User: The target is an ester cyclase from Actinomycetota: METTEKEVVHRFYEIINAGSPERLDEICSPDLKGHAGAGTDLAELKSSLASFLAPFPDLTADVRNMVQEDDLVSVWITYTGTQQGDFAGVPASGRKVKFAAWDLLRVRDGKIAEVTQYCDLFTIMSQIGALPTAAPA

The starting minibinder is: MTYEEQFQALRRRVRATPWKKKIHKRALLVQFGMSIERMRGTDDEDEKEYLLSMFEEIVDSVIELDRRR

Predicted complex (target, then binder):
Amino acid sequence: METTEKEVVHRFYEIINAGSPERLDEICSPDLKGHAGAGTDLAELKSSLASFLAPFPDLTADVRNMVQEDDLVSVWITYTGTQQGDFAGVPASGRKVKFAAWDLLRVRDGKIAEVTQYCDLFTIMSQIGALPTAAPA
Amino acid sequence: MTYEEQFQALRRRVRATPWKKKIHKRALLVQFGMSIERMRGTDDEDEKEYLLSMFEEIVDSVIELDRRR
Repeated sequence: METTEKEVVHRFYEIINAGSPERLDEICSPDLKGHAGAGTDLAELKSSLASFLAPFPDLTADVRNMVQEDDLVSVWITYTGTQQGDFAGVPASGRKVKFAAWDLLRVRDGKIAEVTQYCDLFTIMSQIGALPTAAPA
Repeated sequence: MTYEEQFQALRRRVRATPWKKKIHKRALLVQFGMSIERMRGTDDEDEKEYLLSMFEEIVDSVIELDRRR
């Protein structure tokens, strides 16, 4: 039986797969703290997700592994998508991408309260036909 | 130092850190295994540099997250 924390984190990826970042309000604390790729707060987390969904409208998260300690949930994801819009200055290529990501989430009172995200930008840029550069800070 | 030596130094740093949360250490060791396997399997020097740089950034970030009260 999965914990309440893991159930909330599964809903996070369901919302991503539905392409509906506005629905993060249902499962995220309004004072959510973000780190790295997640931005700093809930508004920036939504914007970060939207910035992937616009060029990759078919973006799909496949959760590969999910482990929990206390209120922390660590998730390894494989994303797939097709580049149908501009991404990082690269025009729509129509190419498929498949890349890894790692998320660390904290769940409190049944809501996601903190999110840290890393994804493999080098692989995305390589697959869409751009030369890789140093990852943005 | 070679890329291999730099990866191993980061692994030693992860193992030497007095972790408050085991999930943080576990996640970094998984990330190490994935990153070093990929590094060893490529001839692309830019990819090797990216993998090392990204792993070091993740290690720094997770150590900081673990230290929070």

How does it sit on the target?

Reply: It uses mainly its second and third helices. Binder K21 to H24 lie by the target's V67 to S74 stretch, while binder A27, V30 and V62 cover target W76 and W102. Helix 3 runs across target Y118 and F122, and binder R38 pairs with target D120. All structures and outcomes here come from computer prediction, and none is confirmed by experiment.

User: Binder M34, in helix 2, grazes target W76. What happens to binding if we go with M34F?

Reply: Predicted binding is roughly unchanged. The phenylalanine rests against W76, and binder Q31 gains contact with target W102, but the added packing brings no clear benefit. The starting design remains the reference, the best design so far.

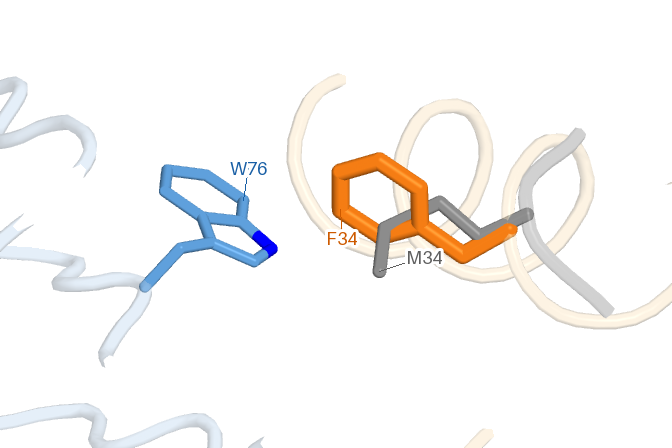
M34F beside target W76, with the old side chain gray, the new one orange and target residues blue. Here and below, any dashes link polar atoms that lie close in one sampled model; the text goes by what most predictions agree on, which may be fewer bonds.

User: Binder R69, the last residue, has no stable contact with the target. Does R69S favour or disfavour binding?

Reply: It strongly favours predicted binding, and this mutant becomes the reference. The serine only brushes target R106, too little to explain the gain. Removing a positive charge near that arginine may relieve repulsion.

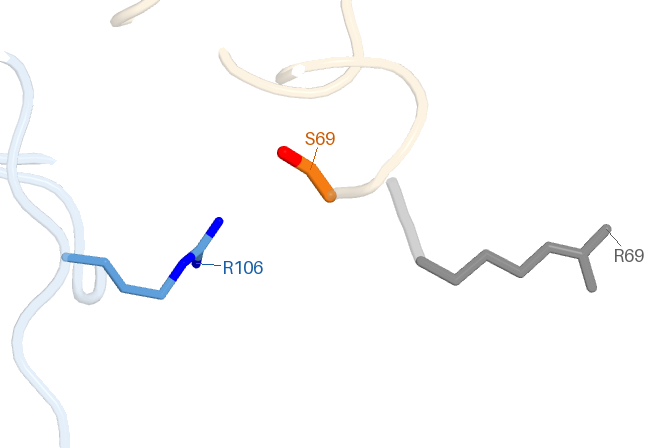
R69S near target R106, with the old binder laid onto the new pose.

User: Binder I58, in helix 3, lies against target Y118. How does predicted affinity change with I58V?

Reply: It holds steady, and the reference keeps isoleucine. Valine still reaches Y118, so the extra carbon of isoleucine seems to add little.

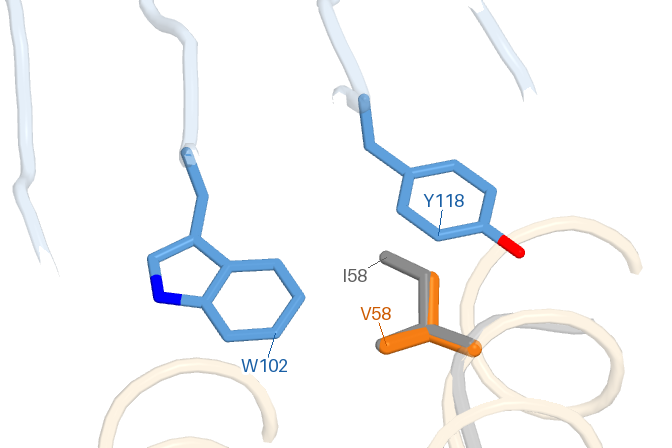
I58V with target W102 and Y118.

User: Binder Y50, in helix 3, rests on target F122 and hydrogen-bonds to the backbone of target C119 and L121. Would Y50L make binding worse or better?

Reply: Far worse, by the prediction. Leucine keeps the F122 contact but loses the hydrogen bonds, and binder E57 and S61 stop packing against target Y118. The tyrosine hydroxyl probably fixes the helix in place in a way a purely hydrophobic side chain cannot.

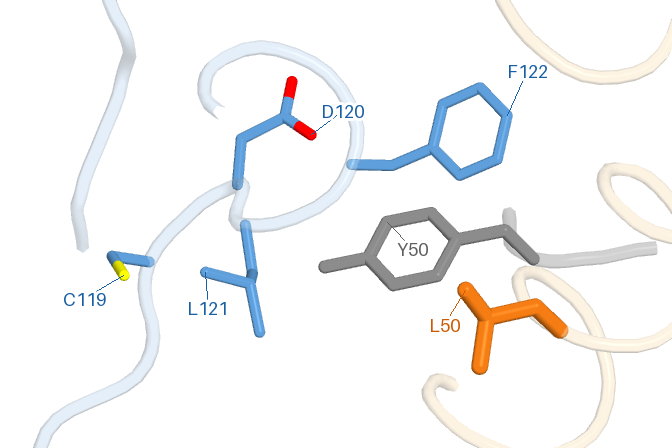
Y50L with target C119, D120, L121 and F122.

User: Binder I23, early in helix 2, nestles among target V67, Q68, E69, L72, V73 and S74, with a backbone hydrogen bond to E69. Is the I23T mutant a stronger binder?

Reply: No, it is predicted to be much weaker. The mutant cannot be placed reliably, so its contacts are uncertain. Threonine is smaller and more polar, and likely suits this snug patch of strands poorly.

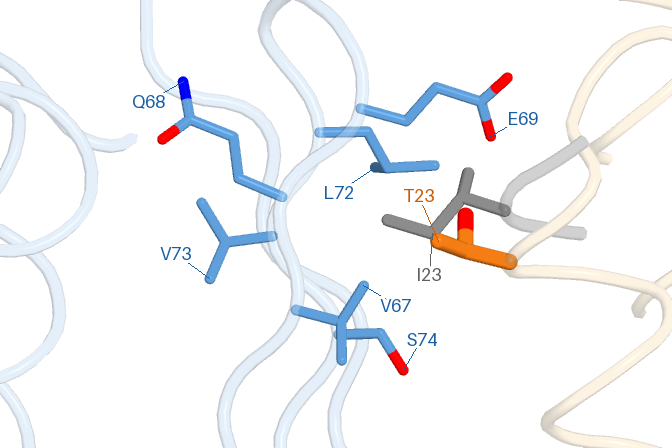
I23T with target V67, Q68, E69, L72, V73 and S74.

User: Next door, binder H24 lightly touches target L72 and L104. Does the H24W mutant hold on more tightly?

Reply: Seemingly not; its modelled grip loosens sharply. Tryptophan does press against both leucines, and binder L28 and I58 gain contact with target W102, while binder S61 loses its packing on target Y118. These contacts don't readily explain the drop, though the bulky ring may shift how the binder sits.

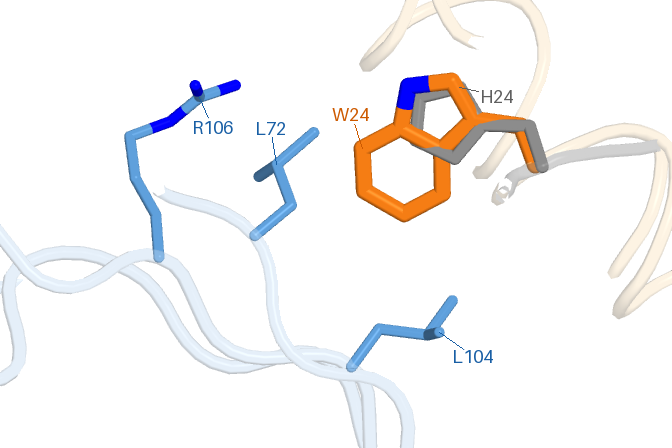
H24W with target L72, L104 and R106.

User: Back at binder I58, which leans on target Y118, what happens if we go with I58M?

Reply: Predicted binding improves, so the reference now carries R69S and I58M. Methionine touches target W102 as well as Y118. Binder Q31 gains a hydrogen bond to target W76 and packing on W102, and binder E57 gains a backbone hydrogen bond to Y118, though binder S61 loses its packing there. A longer, flexible side chain probably spans the two aromatic rings better than branched isoleucine or valine.

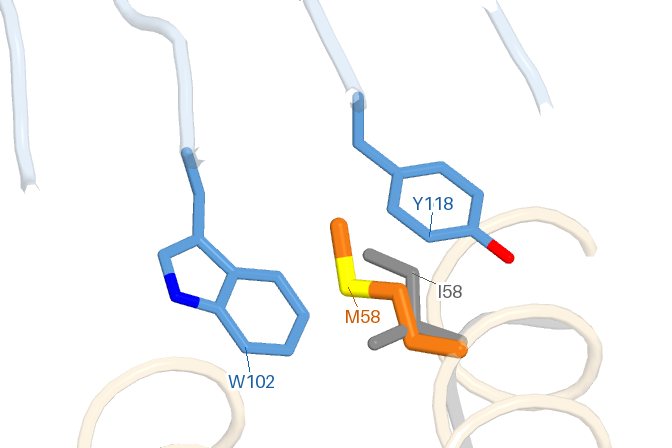
I58M with target W102 and Y118.

User: Binder R38, in helix 2, forms a salt bridge with target D120 and a hydrogen bond to target T123. Does R38L favour or disfavour binding?

Reply: It disfavours predicted binding. Leucine makes neither interaction and only skims D120. Binder Q31 gains packing on target W76, but binder K21 slips off target L72, and binder H24 off target L72 and L104. The likeliest cost is leaving the acidic D120 without its positive partner.

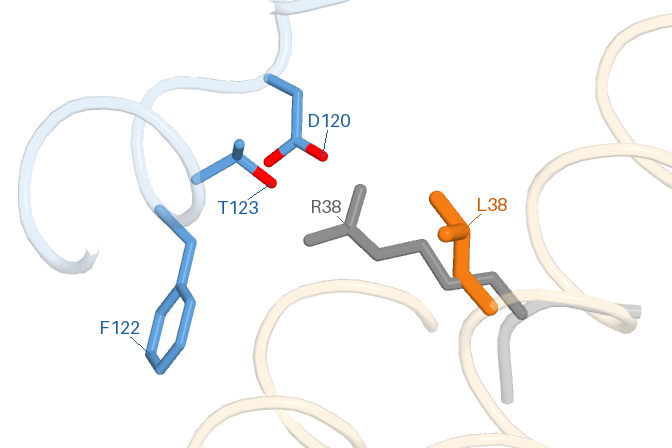
R38L with target D120, F122 and T123.

User: Binder E47, in helix 3, sits against target F122. How does predicted affinity change with E47I?

Reply: It falls. Isoleucine still meets F122 and binder Q31 gains packing on target W76, but binder A27 loses W76 and binder H24 loses target L72 and L104. The local contact doesn't explain the result; a branched side chain may suit this helix less well and nudge the pose.

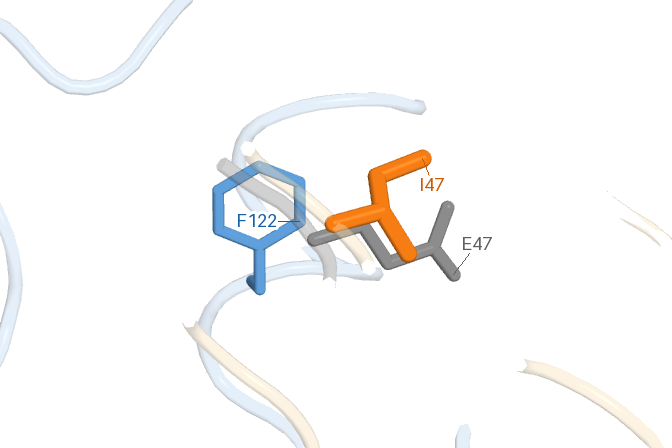
E47I with target F122.

User: Binder K21, in the loop before helix 2, lies along target E69 and L72 and forms a salt bridge with target D70. Would K21R make binding worse or better?

Reply: Neither, in the prediction, so lysine stays. Arginine keeps the L72 contact, hydrogen-bonds to the E69 backbone and forms salt bridges with target E69, D70 and D71. It also approaches the positive target R106, which may offset those additions.

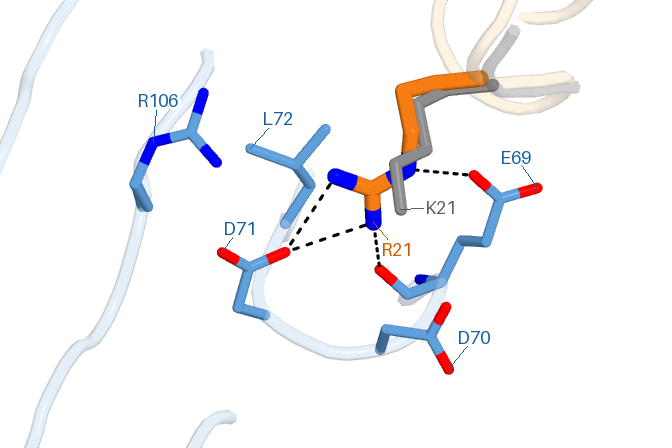
K21R with target E69, D70, D71, L72 and R106.

User: Binder E57, in helix 3, makes a backbone hydrogen bond to target Y118. Is the E57D mutant a stronger binder?

Reply: No, it is expected to bind about as well, and the reference is unchanged. Aspartate keeps the backbone bond and adds a side-chain hydrogen bond and packing with Y118. Those extras apparently count for little.

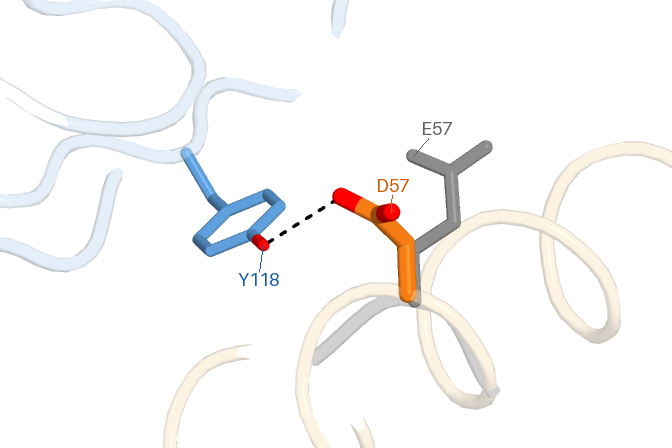
E57D with target Y118.

User: Binder V62, further along helix 3, touches target W102. Does the V62L mutant hold on more tightly?

Reply: Seemingly not; its computed grip stays similar, and valine is retained. Leucine also meets W102, while binder H24 loses target L72 and L104, and binder Q31 loses its hydrogen bond to target W76. Either hydrophobic residue seems adequate, and the lost contacts may be minor ones.

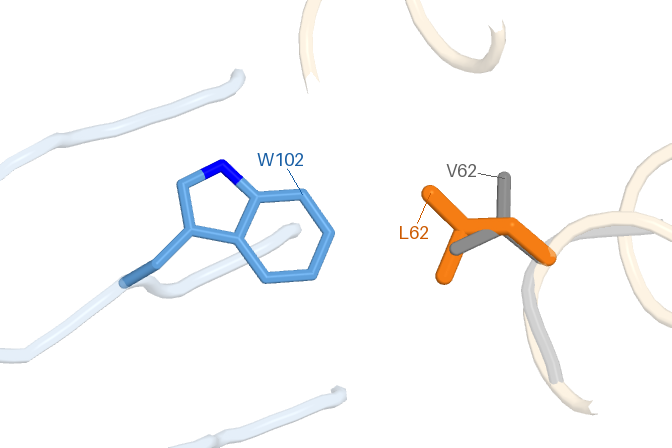
V62L with target W102.

User: Returning to binder K21, with its packing on target E69 and L72 and its salt bridge to target D70, what happens with K21T?

Reply: Predicted binding gets much weaker. Threonine scarcely reaches E69 or L72, and the salt bridge is gone. Since arginine is tolerated, the missing feature could be length, charge or both.

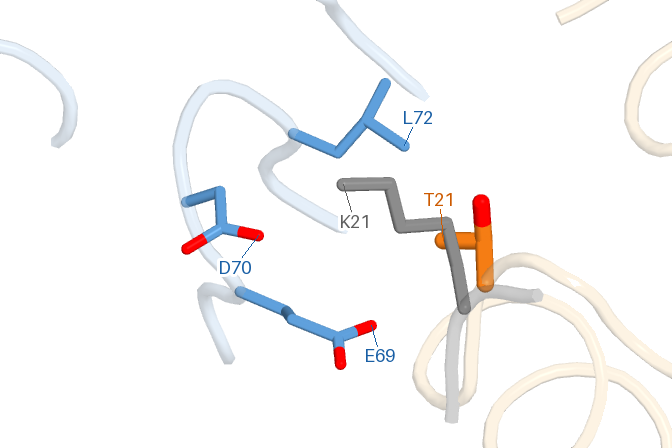
K21T with target E69, D70 and L72.

User: Binder E57 meets target Y118 through its backbone. Does E57G favour or disfavour binding?

Reply: It is predicted to do neither, and the swap is not carried forward. Glycine makes the same backbone hydrogen bond. With glutamate, aspartate and glycine all alike, the side chain here appears dispensable.

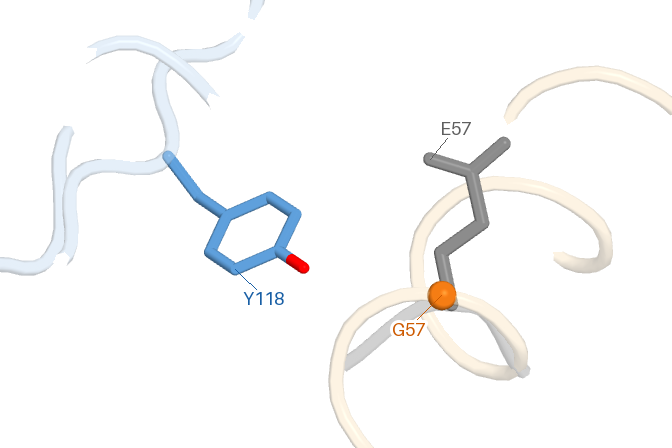
E57G with target Y118.

User: How does predicted affinity change with K21H, which replaces the binder lysine that contacts target E69, D70 and L72?

Reply: It holds steady, leaving the reference as it is. Histidine packs against L72 but makes no salt bridge to D70. That suggests reaching L72, as lysine, arginine and histidine all do, matters more than charge.

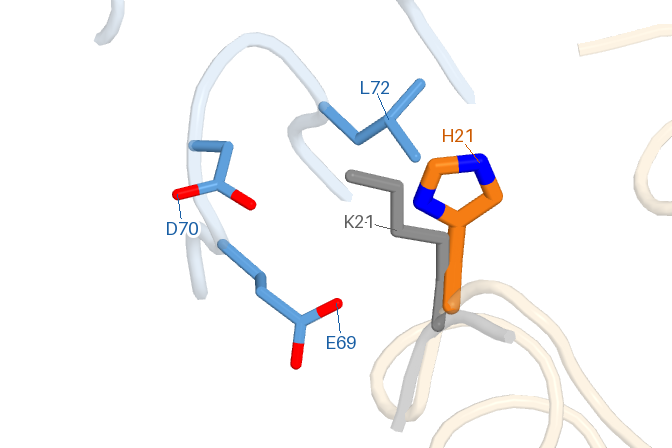
K21H with target E69, D70 and L72.

User: Would K21S, at that same binder position against target E69, D70 and L72, make binding worse or better?

Reply: Much worse, as modelled. Serine hydrogen-bonds to E69 but loses L72 and D70. Binder I23 also loses target V73, and binder Q31 its hydrogen bond to target W76. Like threonine, serine is probably too short to settle on L72.

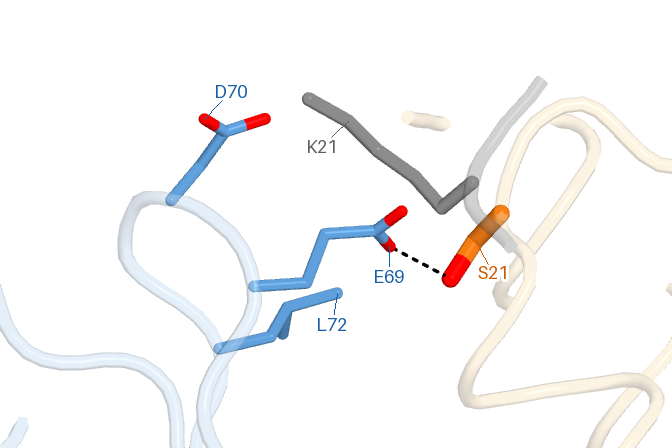
K21S with target E69, D70 and L72.

User: Binder I23 fits against target V67 to E69 and L72 to S74, its backbone bonded to E69. Is the I23L mutant a stronger binder?

Reply: No, it is predicted to bind about as well, so isoleucine stays. Leucine preserves the same packing and backbone bond. Set beside the threonine result, this suggests that size and hydrophobicity matter more here than exact branching.

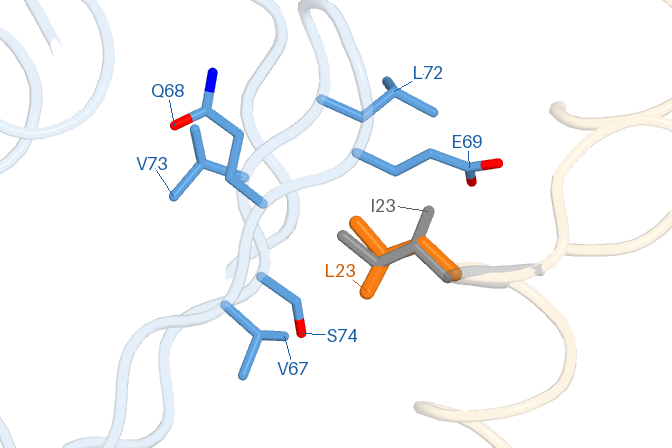
I23L with target V67, Q68, E69, L72, V73 and S74.

User: Which design is best overall?

Reply: The reference carrying R69S and I58M, which is predicted to bind far better than the start and has a confidently modelled interface.

Its sequence is: MTYEEQFQALRRRVRATPWKKKIHKRALLVQFGMSIERMRGTDDEDEKEYLLSMFEEMVDSVIELDRRS

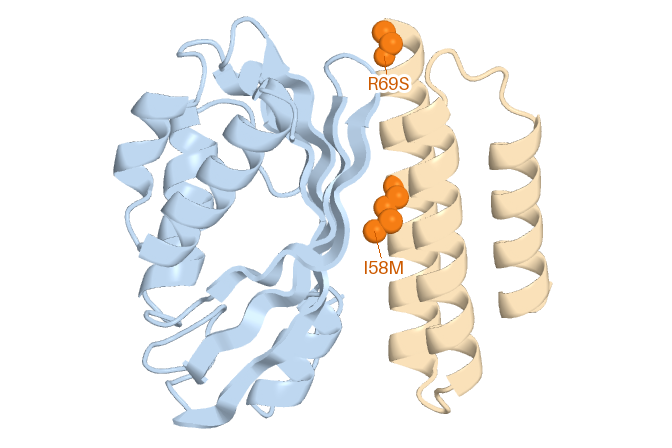
The whole final complex, with the target pale blue, the binder pale orange and the side chains from I58M and R69S as orange spheres.

User: What does this target want from a binder?

Reply: At one end of the interface, the predictions favour isoleucine or leucine at binder position 23, against the target's V67 to S74 strands. Binder position 21 does best with a side chain able to reach target L72, whether lysine, arginine or histidine. At the other end, they favour binder Y50 bonded to the backbone of target C119 and L121, binder R38 paired with target D120, and glutamate over isoleucine at binder position 47. In between, methionine at binder position 58 links target W102 and Y118, and at the binder's tail serine is preferred to arginine near target R106.

Binder positions 34, 57 and 62 tolerate the swaps tried. The predictions argue against short polar residues at binder positions 21 and 23, tryptophan at 24, and trading the polar interactions of 38 or 50 for leucine.